What a Streptococcus XRE-family regulator asks of a small helical binder

One phenylalanine near the end of the target's chain deserved the first look. It sat on a helix, its ring turned toward the binder, with greasy neighbors around it and a few charged residues at the edges. The target was a putative transcriptional regulator of the XRE family from Streptococcus, possibly one domain of a longer protein. Every structure and every verdict on binding here was computed; nothing was measured at the bench.

Target sequence: MKQSLRKYVGKRIRLLRLKKGFTQEQIEERADLGTNYVYKLEHLETNITINTLEKVMNALECDISSFFDITKKMKILKLLN
Starting binder sequence: SKIKKEIKKTKKLIEKYKKKIIKAFNKIKDLVNNEDPGESVDTFVKKVLKYDKKFNKALKKWKKYKKILKKLEALQ

Co-folded model of the target and the binder:
Amino acid sequence: MKQSLRKYVGKRIRLLRLKKGFTQEQIEERADLGTNYVYKLEHLETNITINTLEKVMNALECDISSFFDITKKMKILKLLN
Amino acid sequence: SKIKKEIKKTKKLIEKYKKKIIKAFNKIKDLVNNEDPGESVDTFVKKVLKYDKKFNKALKKWKKYKKILKKLEALQ
């Protein structure tokens, strides 16, 4: 269960990073993170705080709503009528 | 009138699951808007994914009963 949650987080970071066209190194520089830190988040199921996730999201120029697909769910809600 | 009773029952189920979808979405929105920066991502994501699962389950049920309603209305 915990492994699937960390795998989910890493997969979301990778997808959002690739969508924005950033390398792992670019995000590490922008978020003031150590070398290989983003690789660890994406592949090695590292547990982090919300504060660290927010640094990564800021570096990606994404809000937390994008991380959890809030926009897609809003579109679904409009179709329920 | 047996078909009309099933239509009425099916419409009630569609509304029930519509309400469950909205409730689950509002829980996700509240969690995302009120996060604790010191909380671990594991704990936070577990809470969000709990309601994401509820959202998707209710959506699946809503879609099921929408399809049933369409078939029942075609029999009238």
């Amino acid at each position: 269960m915990k492994q699937s949650l960390r795998k989910y987080v890493g997969k979301r970071i990778r997808l959002l990073r690739l969508k924005k066209g950033f390398t792992q190194e670019q995000i590490e520089e922008r978020a003031d993170l150590g070398t290989n830190y983003v690789y660890k988040l994406e592949h090695l199921e590292t547990n982090i705080t919300i504060n660290t996730l927010e640094k990564v999201m800021n570096a990606l120029e994404c809000d937390i709503s994008s991380f959890f697909d809030i926009t897609k769910k809003m579109k679904i809600l409009k179709l329920l009528n | 009138s047996k078909i009309k009773k099933e239509i009425k029952k099916t419409k009630k189920l569609i509304e029930k699951y519509k309400k469950k979808i909205i409730k689950a979405f509002n829980k996700i929105k509240d969690l995302v808007n009120n996060e604790d920066p010191g909380e671990s991502v594991d704990t936070f994501v577990k809470k969000v994914l709990k309601y994401d699962k509820k959202f998707n389950k209710a959506l699946k049920k809503w879609k099921k009963y929408k399809k049933i309603l369409k078939k029942l209305e075609a029999l009238q």

That phenylalanine was the target's Phe68. The binder was a 76-residue minibinder, two helices joined by a short loop. From its second helix, Phe44, Val45 and Val48 all lay against Phe68. Its first helix placed Phe25 among the target's Ile70, Lys73, Met74 and Leu77, while the loop met the target around Ile50 and Asn51.

The first mutant carried I21F, D36V and D42W. In the starting design, Ile21 on the first helix touched the target's Leu80, Asp36 in the loop only grazed Ile50, and Asp42 at the start of the second helix formed a salt bridge with Arg6. The mutant was less likely to bind, by the model, so the starting design stayed the best design so far. None of the three new side chains could be placed with confidence. Bulky rings at 21 and 42 may have been hard to fit, though the mutations were not separated.

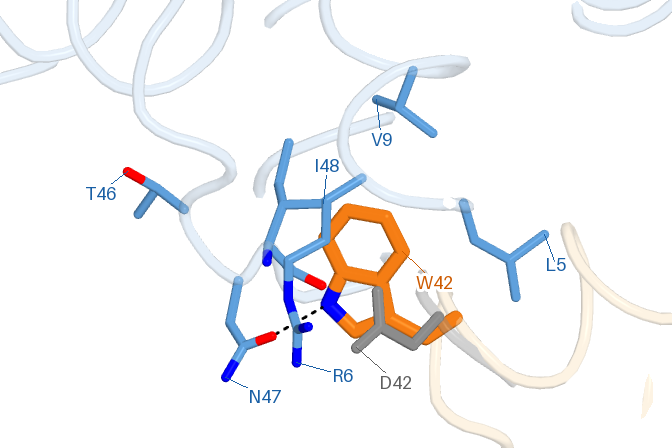
D42W beside the target's Leu5, Arg6, Val9, Thr46, Asn47 and Ile48, with the old side chain gray, the new one orange and the target's residues blue. In every panel, a dashed line is a polar contact in that particular model; the description keeps to bonds found in a majority of the models.

Next came F25R, V32I and L59Q. Phe25 had the greasy contacts just described, Val32 only brushed Ile64, Ser65 and Phe68, and Leu59 on the second helix rested on Ile76. Predicted binding was essentially unchanged, and the mutant was not carried forward. Arg25 hydrogen-bonded to the backbone of the target's Met74 and lay along Met74 and Ile76; Ile32 reached Ile64, while Gln59 almost lost Ile76. Arginine's long chain and polar end may have made up for the missing ring.

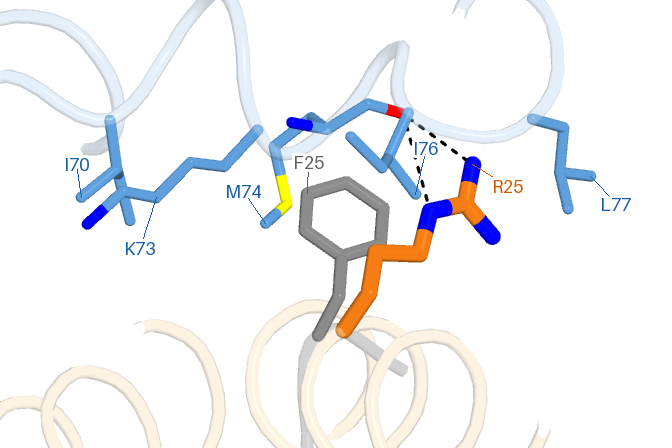
F25R beside the target's Ile70, Lys73, Met74, Ile76 and Leu77.

A single mutation followed, K46M, on the second helix, where Lys46 lay against the target's Leu5. By the model, binding was about as likely as before, and Lys46 stayed. Met46 rested on the same leucine. The flexible carbon chain common to both side chains probably explains why the swap mattered so little.

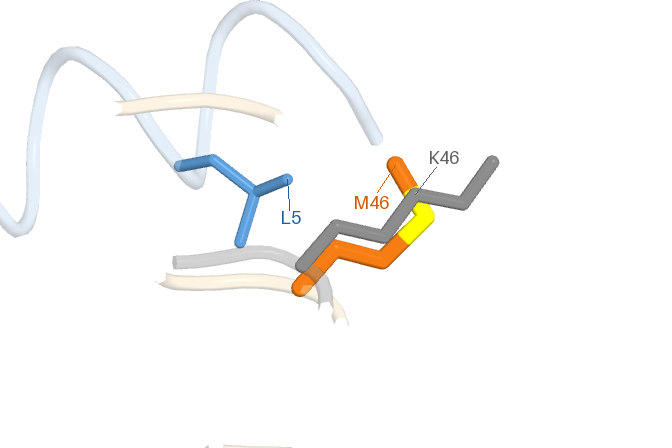
K46M beside the target's Leu5.

In the loop, E35M replaced a glutamate that touched the target's Ile50 but sat close to Glu54, another negative charge. This mutation was predicted to improve binding, and it became the best design so far. Met35 kept Ile50 and added Ile64. The likely reason is twofold: a repulsion between like charges was removed, and an uncharged, greasy side chain suited its isoleucine neighbors.

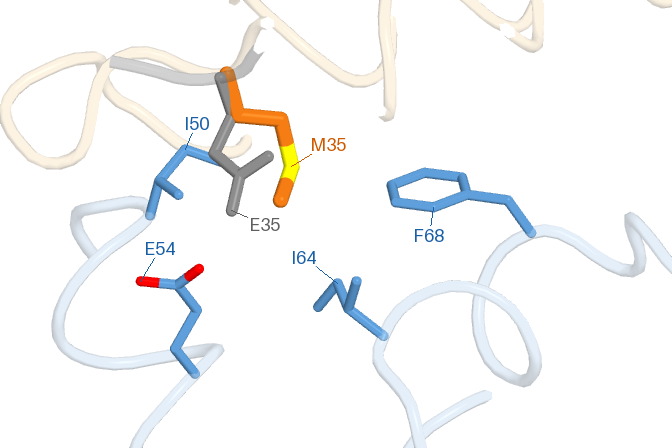
E35M beside the target's Ile50, Glu54, Ile64 and Phe68.

The next mutant joined V41A and D42S. Val41 had packed against Val9, Ile48, Thr49, Ile50 and Leu53, with a backbone-to-backbone hydrogen bond to Ile48. Asp42 still held its salt bridge with Arg6 and also touched Asn47. The pair was predicted to improve binding and was carried forward. Ala41 kept the backbone bond and a smaller contact with Ile48, while Ser42 moved onto Leu5. So the model favored the pair despite a lost salt bridge and fewer contacts. Smaller side chains may have let the helix sit more comfortably, but neither mutation can claim the gain alone.

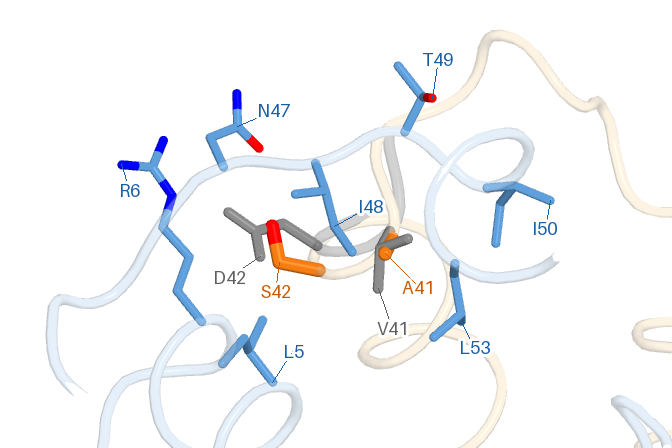
V41A and D42S beside the target's Leu5, Arg6, Asn47, Ile48, Thr49, Ile50 and Leu53.

Then F44I and F55A removed two rings from the second helix. Phe44 had covered Ile50 and Phe68; Phe55 had covered Lys73 and Ile76. Predicted binding fell sharply, and both phenylalanines stayed. Neither replacement had a trustworthy position in the modelled complex. Losing two broad aromatic surfaces together is a plausible cause, though their shares cannot be told apart.

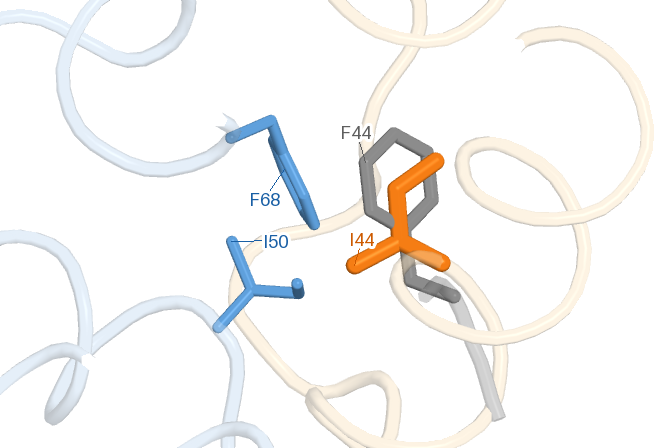
F44I beside the target's Ile50 and Phe68.

Another mutant combined D52E, F55W and L59K. Asp52 formed a salt bridge with the target's Lys73, Phe55 packed on Lys73 and Ile76, and Leu59 on Ile76. It was less likely to bind, by the model, and was set aside. Glu52 kept the salt bridge and Trp55 kept both of its partners; only Lys59 nearly lost its contact. Since Gln59 had faded in the same way without a predicted loss, the contacts do not explain this drop.

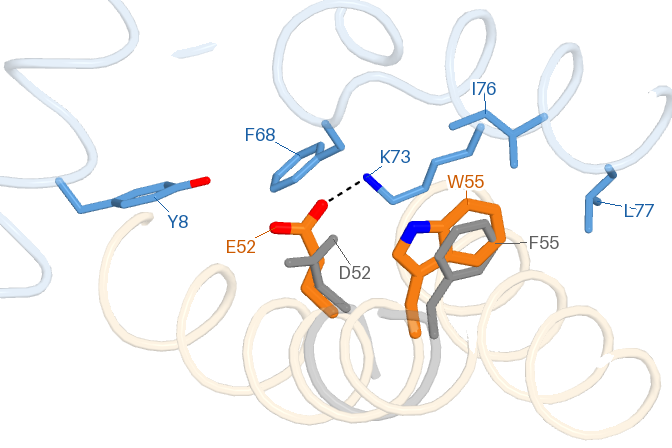
F55W and D52E beside the target's Tyr8, Phe68, Lys73, Ile76 and Leu77.

Position 35 returned with M35E, alongside V32I. Met35 rested on Ile50 and Ile64, and Val32 now touched Phe68. The model put this mutant far behind the best design so far, which kept Met35 and Val32. Glu35 again faced Glu54 and lost Ile64, while Ile32 spread over Ser65, Phe68 and Ile70. The binder's Pro37 also let go of Asn51. The returning like charge is the likelier culprit, given what E35M did alone.

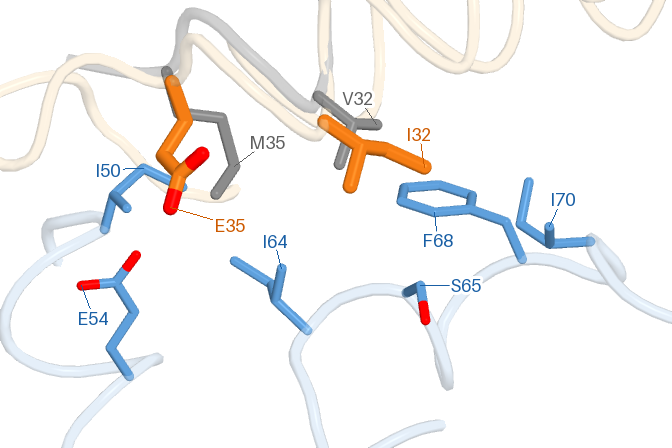
M35E and V32I beside the target's Ile50, Glu54, Ile64, Ser65, Phe68 and Ile70.

G38S, S42A and D52E came together next. Gly38 in the loop merely brushed Thr49, Ser42 lay on Leu5, and Asp52 was paired with Lys73. The model saw no real difference, and the best design so far stood. Ser38 changed nothing visible, Ala42 touched Leu5 and Arg6, and Glu52 kept its salt bridge. These were small, conservative changes, which may be why they passed quietly.

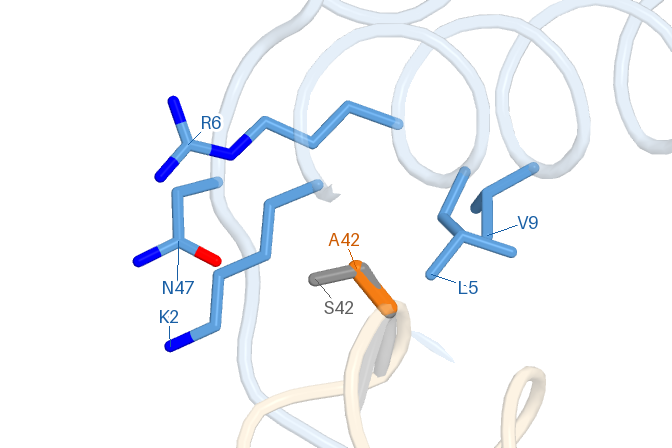
S42A beside the target's Lys2, Leu5, Arg6, Val9 and Asn47.

F25Y was tried with E39D. Phe25 still sat among Ile70, Lys73, Met74 and Leu77, and Glu39 in the loop shared a backbone-to-backbone hydrogen bond with Ile50. Binding was predicted to be badly impaired, and neither mutation was kept. Tyr25 gave up only Ile70, and Asp39 held the backbone bond. Those modest shifts do not account for so large a drop.

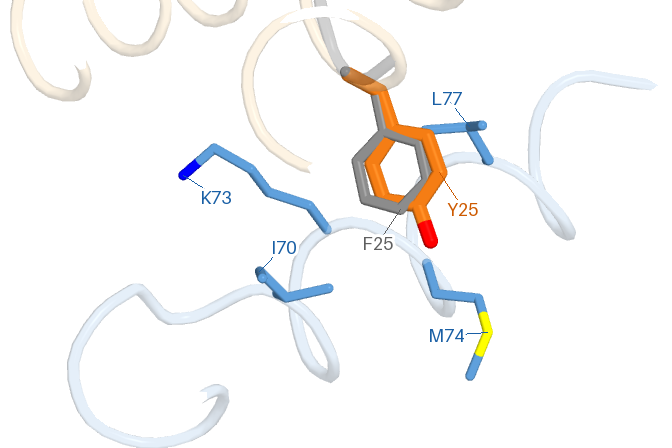
F25Y beside the target's Ile70, Lys73, Met74 and Leu77.

I21T was made alone, at the spot where Ile21 touched Leu80. The prediction barely moved, and Ile21 stayed. Thr21 still rested on Leu80. Threonine is close to isoleucine in shape near the backbone, which may be all this edge position needs.

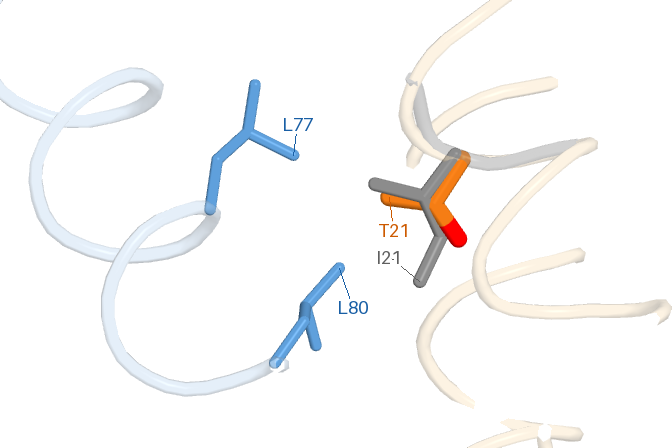
I21T beside the target's Leu77 and Leu80.

V45A, also alone, trimmed a valine that packed on Tyr8, Val9 and Phe68. The mutant was about as likely to bind, by the model, and Val45 was retained. Ala45 kept only Tyr8, while the binder's Ala41 picked up Leu53. Phe44 and Val48 still covered Phe68, which may have softened the loss.

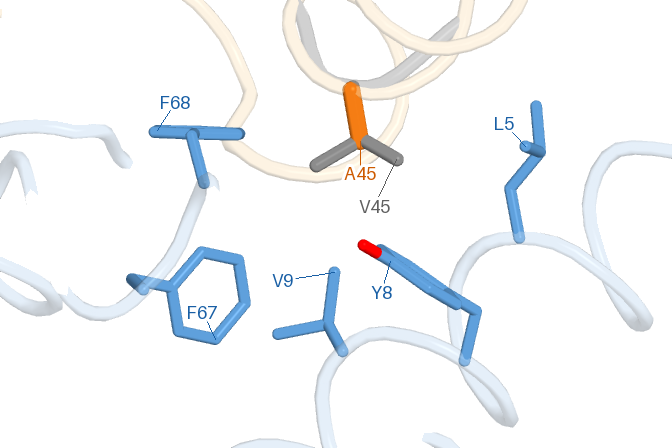
V45A beside the target's Leu5, Tyr8, Val9, Phe67 and Phe68.

Next were E15K, on a part of the first helix with no steady target contact, and V48L, at a valine resting on Phe68. Binding was predicted to be impaired, so both old residues remained. Lys15 still touched nothing steadily and Leu48 stayed on Phe68, but the binder's Val32 lost that ring. The larger leucine may have disturbed its neighbor, though the two mutations were not tested apart.

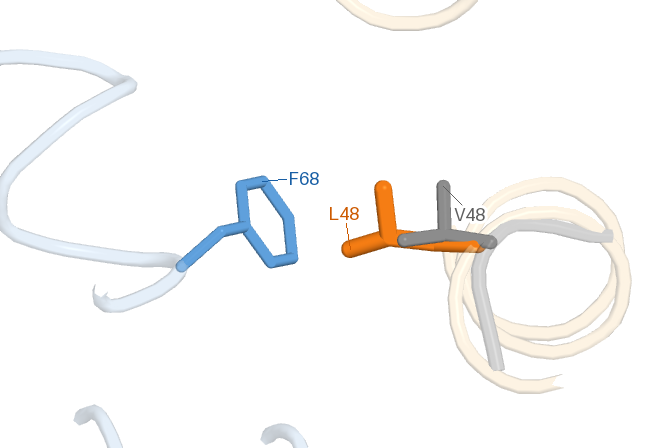
V48L beside the target's Phe68.

I21Y and I22V changed adjacent residues on the first helix. Ile21 touched Leu80, and Ile22 skimmed Leu77 and Leu80. This mutant was much less likely to bind, by the model, and was dropped. Tyr21 shifted to Leu77 and Val22 lost steady contact. Around them, the binder's Lys18 lost Leu80 and its hydrogen bond to Asn81, and Phe55 lost Ile76. A large ring at 21 may have pushed this end of the interface out of place.

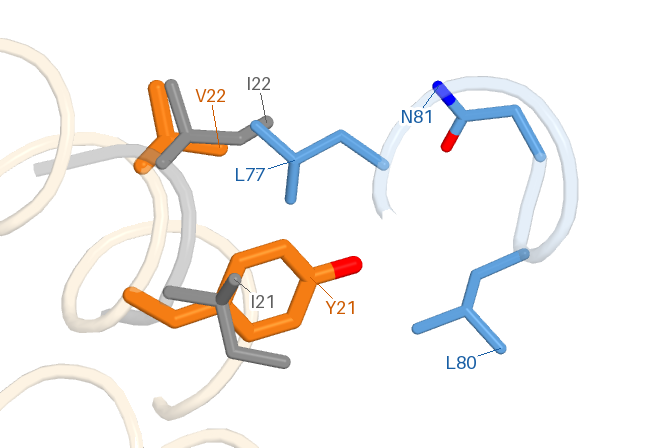
I21Y and I22V beside the target's Leu77, Leu80 and Asn81.

K29M, V32I and K47R came as a set. Lys29 on the first helix and Lys47 on the second had no steady target contact, and Val32 lay on Phe68. The set was predicted to improve binding and became the best design so far. Met29 now reached Ile70, Ile32 covered both Phe68 and Ile70, and Arg47 still touched nothing steadily. Extra greasy surface against Ile70 is the probable reason, without separating Met29 from Ile32.

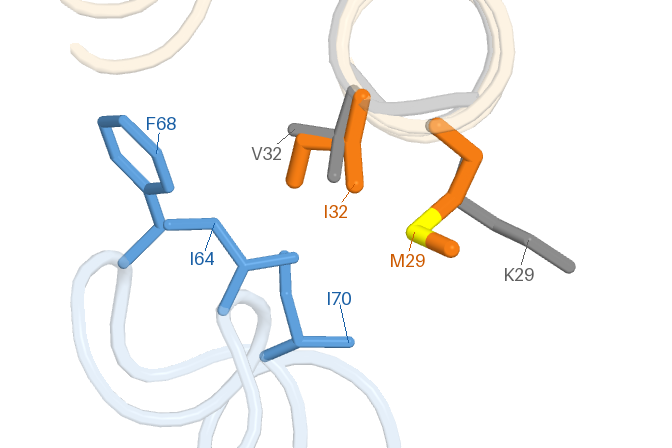
V32I and K29M beside the target's Ile64, Phe68 and Ile70.

P37F, S40L and V45F added bulk at three places. Pro37 lay on Asn51 and had backbone-to-backbone hydrogen bonds with Ile50 and Asn51; Ser40 grazed the loop from Asn47 to Ile50; Val45 packed on Tyr8, Phe67 and Phe68. The mutant was less likely to bind, by the model, and was not carried forward. Yet all three new side chains gained contacts, although Phe37 lost the backbone bond to Ile50. Crowding may have outweighed the added surface.

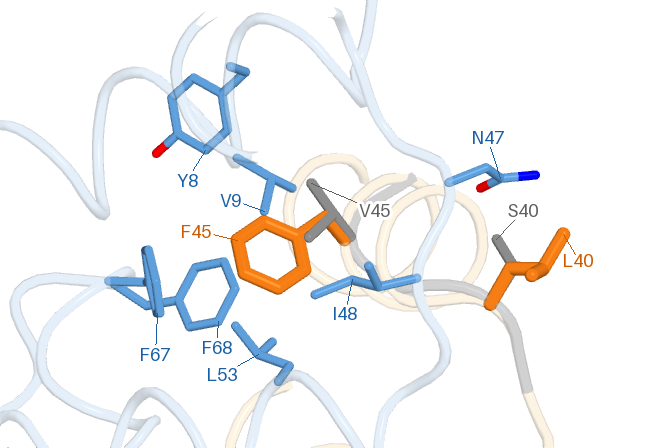
V45F and S40L beside the target's Tyr8, Val9, Asn47, Ile48, Leu53, Phe67 and Phe68.

F44Y tested one hydroxyl group on the ring resting against Ile50 and Phe68. It was predicted to impair binding, and Phe44 was kept. Tyr44 touched the same two residues, so the contacts alone do not show a loss. A polar group placed in greasy surroundings is the likely cost.

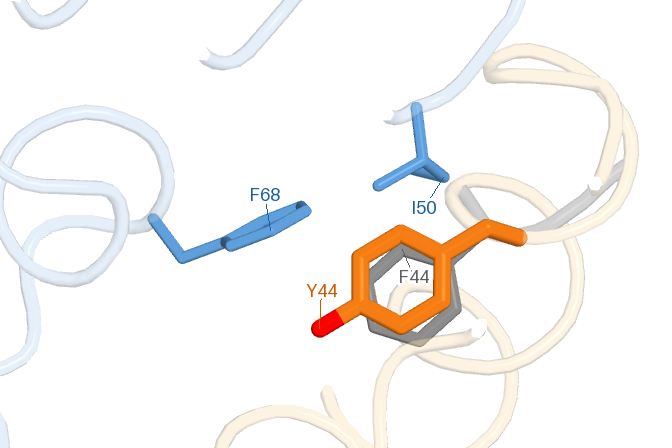
F44Y beside the target's Ile50 and Phe68.

T43D and D52E followed on the second helix. Thr43 had no steady contact, and Asp52 held Lys73. Predicted binding stayed level, and the mutant was not adopted. Asp43 only brushed Lys2, Glu52 kept the salt bridge, and the binder's Leu49 lost Tyr8. Keeping the charge at 52 probably mattered more than its reach.

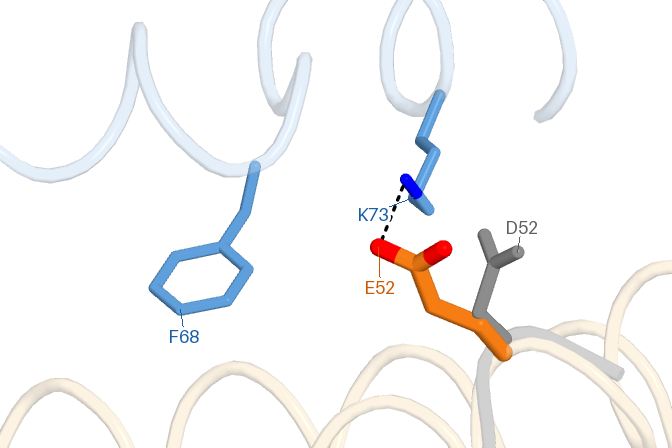
D52E beside the target's Phe68 and Lys73.

A41L, made alone, enlarged the alanine that sat on Ile48 and Leu53 and shared a backbone bond with Ile48. Predicted binding dropped steeply, and Ala41 stayed. Leu41 kept those contacts and added Val9, and Ser42 gained hydrogen bonds to Asn47. But Met35 lost Glu54, Pro37 lost Asn51 and Val45 lost Phe67. Too much bulk at 41 probably disturbed the surrounding fit.

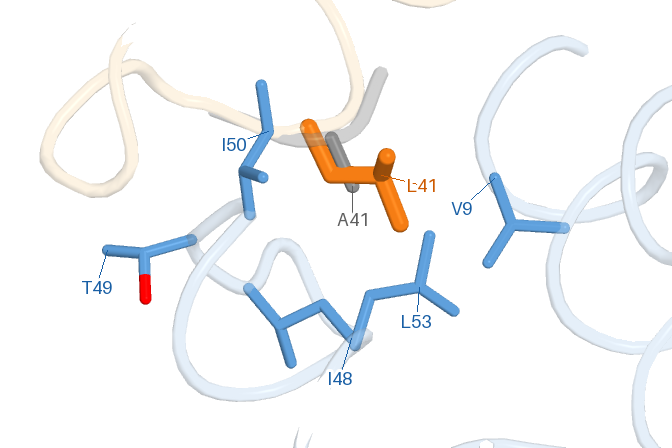
A41L beside the target's Val9, Ile48, Thr49, Ile50 and Leu53.

The overall best was therefore the design carrying K29M, V32I, E35M, V41A, D42S and K47R, predicted to be far more likely to bind than the starting design.

Final binder sequence: SKIKKEIKKTKKLIEKYKKKIIKAFNKIMDLINNMDPGESASTFVKRVLKYDKKFNKALKKWKKYKKILKKLEALQ

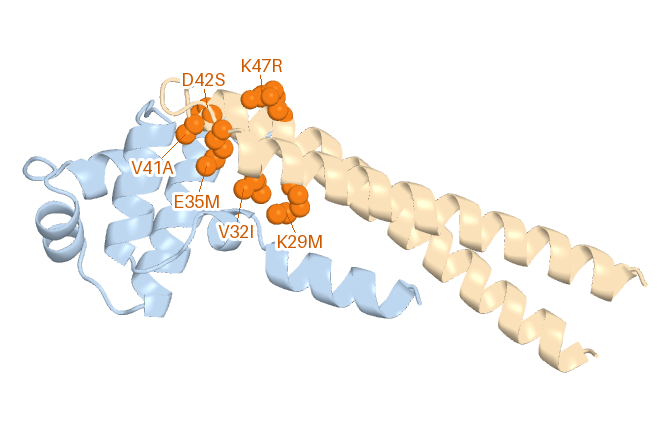
The whole final complex, with the target pale blue, the binder pale orange and the side chains that differ from the start shown as orange spheres.

What, then, did this target want? The predictions favor a greasy face on the binder, centered on the target's Phe68 and Ile70. Position 44 wants a plain phenylalanine, since even a hydroxyl cost something. Phenylalanine is also the safest choice at 55, though its replacements were tested only in company. Isoleucine at 32 and methionine at 29 look helpful as a pair. Position 35 wants an uncharged, greasy side chain, because a glutamate there faces the target's Glu54.

Position 41 wants to stay small, and 42 accepts serine or alanine, so the salt bridge to Arg6 seems dispensable. At 52, an acid of either length can pair with Lys73. Position 21 tolerates threonine, but large rings there came with predicted losses, always beside other mutations. Position 25 remains a puzzle: arginine passed and tyrosine did not, each in mixed company. Above all, the predictions warn against bulk near the target's 47 to 51 loop, where more contact did not mean better predicted binding.